# Design review: a minibinder for a Staphylococcaceae MarR-family regulator

The target was a MarR-family DNA-binding transcriptional regulator from Staphylococcaceae.

Target sequence: MADKDLIISIEKSIRYISVHVRAHGREILNEYEISPPQFVALQWVGDKEGITIGELSNRMYLAHSTTTDIVDKLENLQLIRRYKSEKDKRLVLVEMEPKGKEIIRKVIDKRISYIRDITAHLDEEQMIMLPELLESILRESEKLTHG

Starting binder: GLTPETVEEMAKEVMSEAYEALYSELGGDEDAFLEYLEEKLDEFVEEVAKEEPELREVAERHKEKSMEVARRMFFGIPR

All structures and all shifts in binding described here were computed, and none was measured.

## The binder's tail and the target's Pro37

Ile77Leu was checked in silico and looked like a wash. In the binder's C-terminal loop, Ile77 had rested against the target's Gln43, whereas leucine found no lasting partner. The binder's Arg79 picked up the target's Asp47, and its Glu30 lost a salt bridge to the target's Arg22. These shifts may have offset one another. The starting design remained the template, the best design so far and the basis for each new variant.

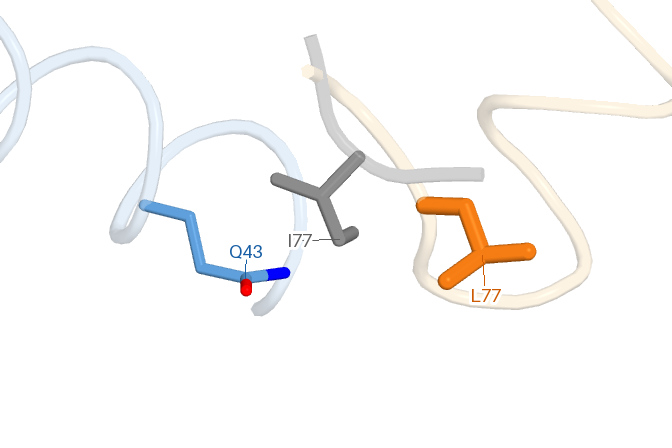
Ile77Leu near the target's Gln43, with the old side chain in gray, the new one in orange and target residues in blue. Here and below, any dashes link polar atoms that lie close in one sampled model; the description keeps to bonds found in a majority of the models.

Binding was evaluated for Tyr19Ile, which was predicted neither to help nor to hurt. On the binder's first helix, isoleucine lay against the target's Pro37 and Leu62 just as tyrosine had. At this stage a nonpolar side chain seemed sufficient for that greasy patch, and the template kept its tyrosine.

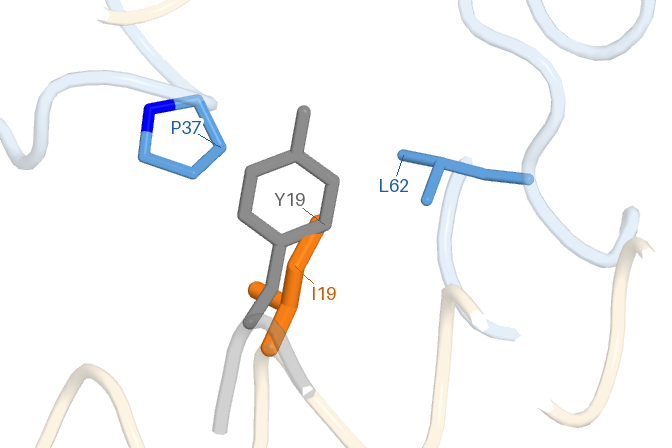
Tyr19Ile with the target's Pro37 and Leu62.

Ser16Val + Tyr19Arg + Ser66Glu was predicted to be strongly unfavorable and was dropped. The variant could not be placed reliably on the target. In the template, the binder's Ser16 hydrogen-bonded to the target's Thr66 and the backbone of Ala63, which a valine side chain cannot do. The other changes put charges where the binder's Tyr19 met the target's Pro37 and Leu62, and where its Ser66, on the third helix, met Tyr61. Any of the three could have been responsible.

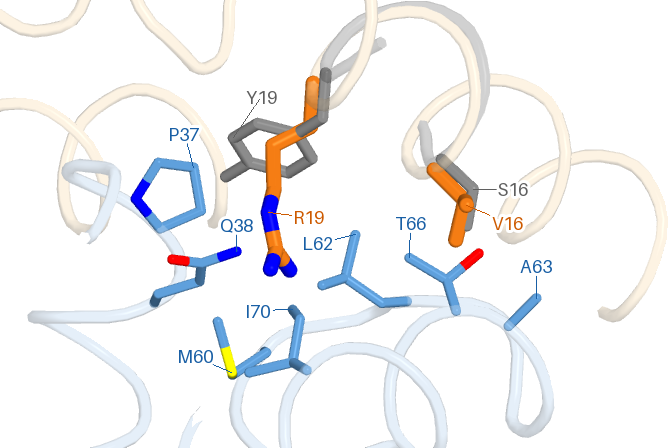
Ser16Val and Tyr19Arg laid onto the template's pose, with target residues including Pro37, Leu62, Ala63 and Thr66.

## Around the target's Tyr61 loop

Applied to the template, His62Pro was binding-neutral in the prediction and was not kept. The binder's His62, in the third helix, had hydrogen-bonded to the target's Tyr61, and proline simply leaned against that residue. Nonpolar contact apparently made an adequate substitute, despite proline's tendency to disturb helices.

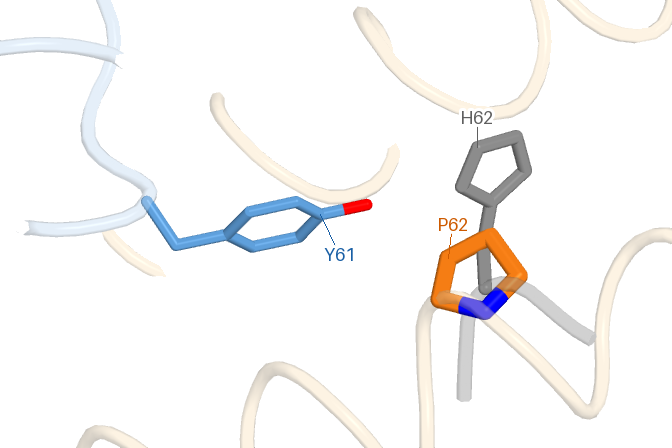
His62Pro beside the target's Tyr61.

Checked computationally, Lys12Gln looked like a downgrade and was set aside. Lys12, on the binder's first helix, had hydrogen-bonded to the target's Asn58 while lying along Tyr61 and Leu62. With glutamine, the binding arrangement became uncertain. Glutamine can form hydrogen bonds but has a shorter hydrocarbon stretch, so it may have covered those nonpolar surfaces less well.

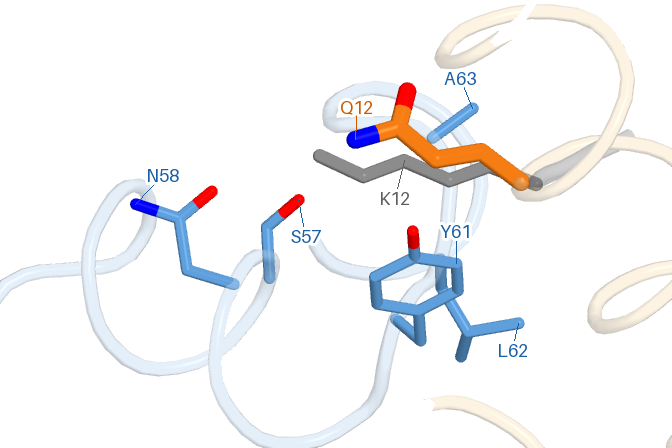
Lys12Gln with the target's Ser57, Asn58, Tyr61, Leu62 and Ala63.

Met15Asn + Phe75Leu + Ile77Val was evaluated next and was predicted to help binding. On the binder's first helix, Met15 had touched the target's Tyr61 and Leu62, while Asn15 hydrogen-bonded to the backbone of Tyr61. Loops often leave backbone groups free for such a partner. The binder's Leu75 kept phenylalanine's contact with the target's Arg22, its Val77 let go of Gln43, and its Met73 lost touch with Met60. The new hydrogen bond was a plausible source of the gain, but no variant isolated it. All three changes entered the template.

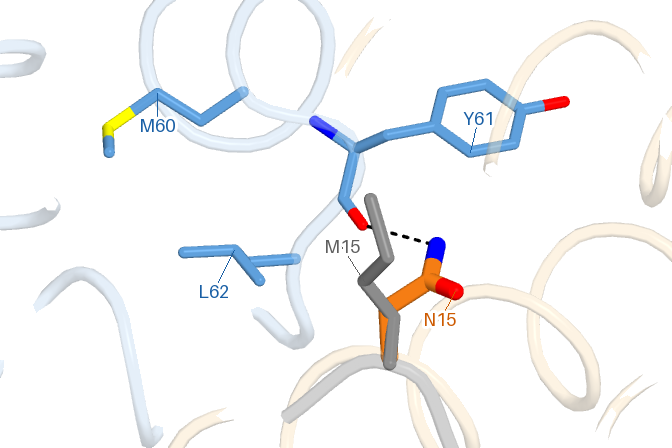
Met15Asn with the target's Met60, Tyr61 and Leu62.

## The first helix and the target's Thr66

Against this target, Glu20Tyr was computed to be favorable. The binder's Glu20 had no persistent partner, but tyrosine laid its ring against the target's Thr66 and hydrogen-bonded to Asp69. A hydroxyl probably suited the neighborhood of that aspartate better than another negative charge. The binder's Tyr19 also traded the target's Leu62 for Thr66 and Ile70, and its Phe74 reached Pro37. Tyr20 was carried forward.

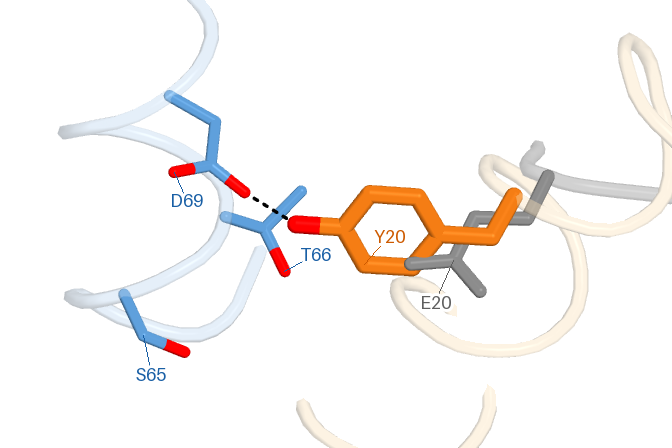
Glu20Tyr with the target's Ser65, Thr66 and Asp69.

On this new template, Glu13Asp was predicted to be binding-neutral. The binder's Glu13 had only grazed the target's Ala63, and the shorter aspartate made no lasting contact, so little was at stake locally. The binder did adopt a different pose, which so small a contact did not explain. The template stayed as it was.

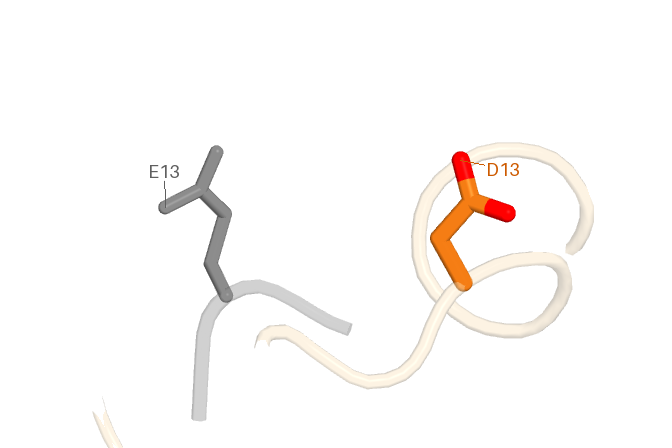
Glu13Asp, with the old binder laid onto the new pose and no target residue close enough to be drawn.

Ser16Thr + Met73Ile + Leu75Trp looked like a severe downgrade in silico and was discarded. No dependable pose emerged. Threonine retained a hydroxyl but added a methyl where the binder's Ser16 bonded to the target's Ala63 and Thr66. On the binder's third helix, a branched isoleucine replaced the flexible methionine that reached the target's Pro37, Val40 and Met60, and a bulky tryptophan replaced the leucine beside Arg22. Crowding or a poorer fit was conceivable at each site.

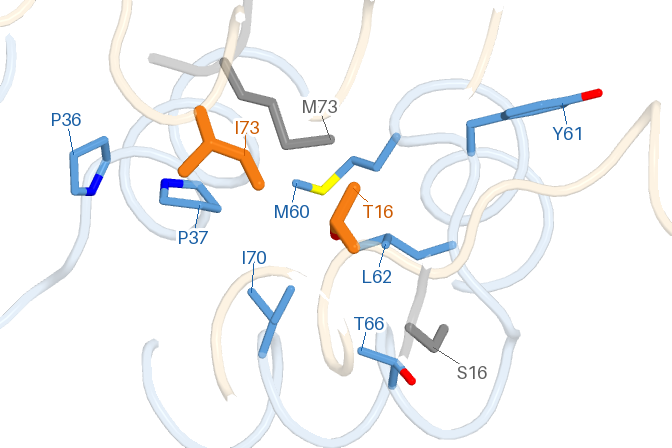
Met73Ile and Ser16Thr laid onto the template's pose, with target residues including Pro37, Met60, Leu62 and Thr66.

Ser16Pro, evaluated alone, was predicted to hurt binding badly and was rejected. The model no longer settled on a trustworthy complex. Proline removed the hydroxyl that could bond to the target's Thr66 and Ala63 backbone, and it may also have kinked the binder's first helix. Every variant that replaced Ser16 fared very poorly, suggesting a need for a small polar residue, although only this one tested the position by itself.

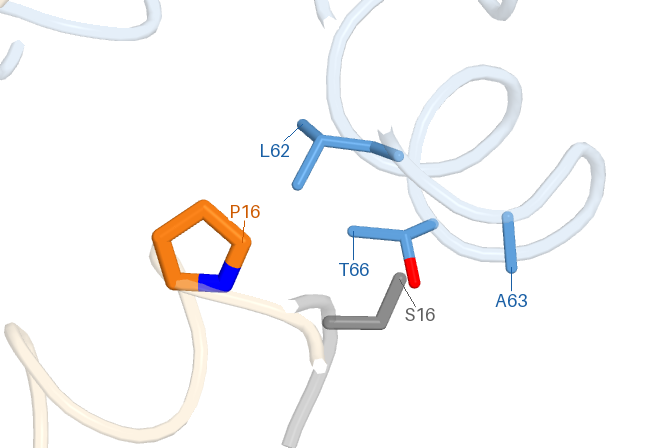
Ser16Pro laid onto the template's pose, with the target's Leu62, Ala63 and Thr66.

Glu8Met + Glu13Arg + Tyr19Trp came out as unfavorable in the calculation and was not adopted. The binder's Met8 reached the target's Asn58 and Tyr61, where glutamate had only brushed Tyr61, while Arg13 gave up the faint touch on Ala63. By now the binder's Tyr19 contacted the target's Pro37, Thr66 and Ile70 and hydrogen-bonded to Gln38. Tryptophan touched only Pro36 and Pro37. Elsewhere, the binder's Tyr20 lost its bond to Asp69, its Tyr23 left Ser35, and its Val69 left Tyr61. The larger ring may have displaced its neighbors, but the other changes could have contributed.

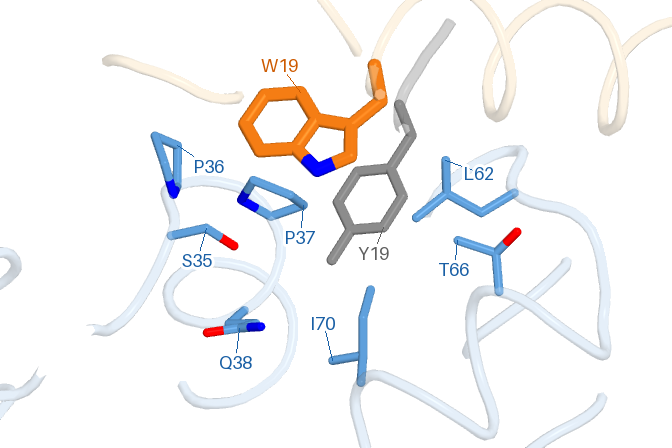
Tyr19Trp among target residues including Pro36, Pro37, Gln38, Thr66 and Ile70.

## The third helix and the target's Pro36, Asn58 and Met60

Applied to the template, Arg72Lys + Phe74Leu + Pro78Ala was predicted to disfavor binding strongly, and it too was dropped. The variant's position on the target was unresolved. The binder's Arg72 had only skimmed the target's His146, but its Phe74 had covered Pro36 and Pro37, and its Pro78 had rested on Gln43. Aromatic rings pair well with prolines, and a proline stiffens a loop, so losing either feature might have mattered. Their effects could not be separated.

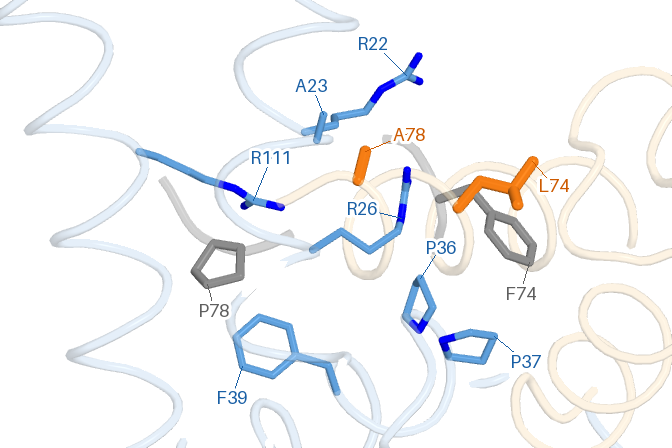
Pro78Ala and Phe74Leu laid onto the template's pose, with target residues including Arg22, Arg26, Pro36 and Pro37.

Back on the binder's first helix, Lys12Phe looked like a wash in silico. Phenylalanine gave up the hydrogen bond to the target's Asn58 but lay against Asn58, Tyr61, Leu62 and Ala63. Together with the glutamine result, this suggested that nonpolar coverage could stand in for the bond and that a positive charge was not essential. Lysine stayed in the template.

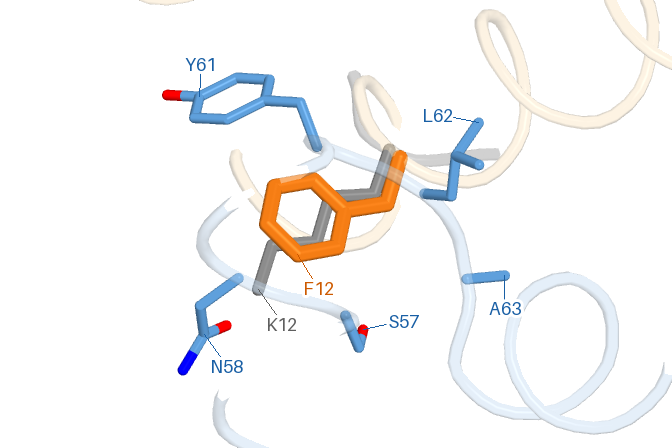
Lys12Phe with the target's Ser57, Asn58, Tyr61, Leu62 and Ala63.

Binding was evaluated for Asn15Arg + His62Phe + Val77Ile, which was predicted to hurt it greatly. The binder's Arg15 bonded to the backbone of the target's Met60 instead of Tyr61, and touched Leu62. Its Phe62 lost histidine's hydrogen bond and kept only marginal contact with the target's Tyr61. Its Ile77 lacked even valine's faint contacts with Gln43 and Arg111. A looser hold on Tyr61 from two sides was a possible explanation, though the proline variant had shown that the histidine bond alone could be replaced. None of these changes was kept.

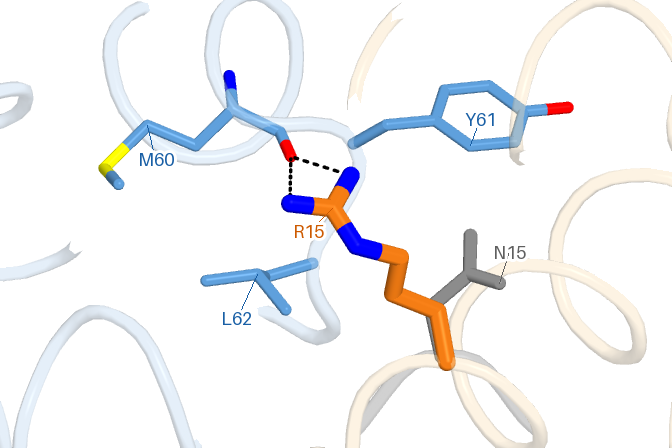
Asn15Arg with the target's Met60, Tyr61 and Leu62.

Met73Trp was computed to be strongly favorable. On the binder's third helix, tryptophan kept methionine's contacts with the target's Pro37, Val40 and Met60 and extended to Pro36 and Leu62. The broad indole ring probably filled this hydrophobic site more completely. The binder's Leu22 also gained contact with the target's Pro37, while its Phe74 lost that contact and its Glu30 lost a salt bridge to Arg26. Trp73 joined the template.

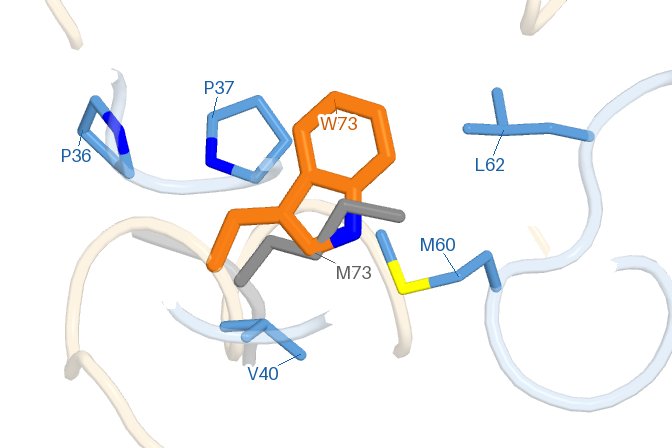
Met73Trp with the target's Pro36, Pro37, Val40, Met60 and Leu62.

Applied to that template, Lys12Glu was predicted to disfavor binding heavily and was rejected. Glutamate held none of lysine's contacts with the target's Asn58, Tyr61 and Leu62, and the binder moved to a different pose. Like glutamine, it offered less hydrocarbon than lysine or phenylalanine, and its carboxylate was probably costly to bury against the loop.

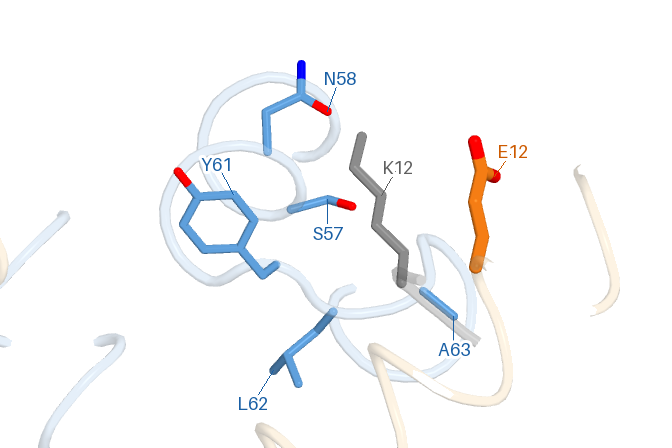
Lys12Glu with the target's Ser57, Asn58, Tyr61, Leu62 and Ala63.

## The interface as a whole

The best design combined Met15Asn + Glu20Tyr + Met73Trp + Phe75Leu + Ile77Val. It was predicted to bind far better than the starting design, with a confidently modelled interface.

Final binder: GLTPETVEEMAKEVNSEAYYALYSELGGDEDAFLEYLEEKLDEFVEEVAKEEPELREVAERHKEKSMEVARRWFLGVPR

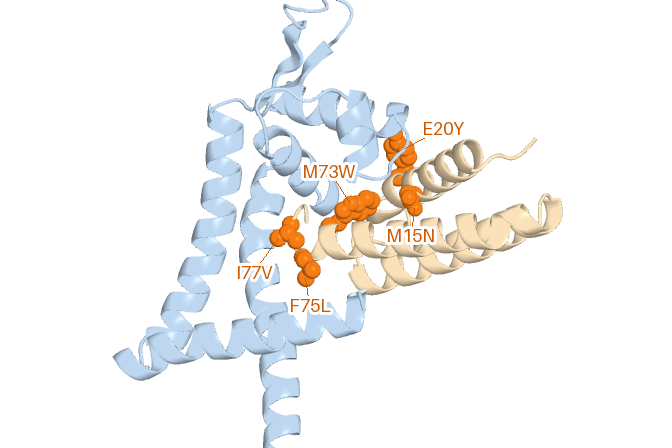
The whole final complex, with the target in pale blue, the binder in pale orange and side chains that differ from the start as orange spheres.

The predictions favored a large aromatic at binder position 73, spanning the target's Pro36, Pro37, Val40, Met60 and Leu62, and a tyrosine at binder position 20, covering Thr66 and bonding to Asp69. Each was supported by a single-change variant. Binder position 12 did best with substantial nonpolar surface against the target's Tyr61 and Leu62, from either lysine or phenylalanine.

The favored designs also kept a small hydroxyl at binder position 16 for the target's Ala63 and Thr66, and an asparagine at position 15 for the Tyr61 backbone, although the latter was never tested alone. The binder's His62, Lys65, Ser66 and Val69 surrounded the target's Tyr61, while its Tyr19, Leu22, Tyr23 and Phe74 gathered around Pro36 and Pro37. At the edges, the binder's Glu30 and Arg79 paired with the target's Arg22 and Asp47, and its Gly76 and Pro78 met Gln43.

The predictions argued most directly against glutamine or glutamate at binder position 12 and proline at position 16. Other replacements of the binder's Ser16, arginine or tryptophan at position 19, and trimming Phe74 and Pro78 appeared only in losing combinations, so they remained suspects rather than established causes.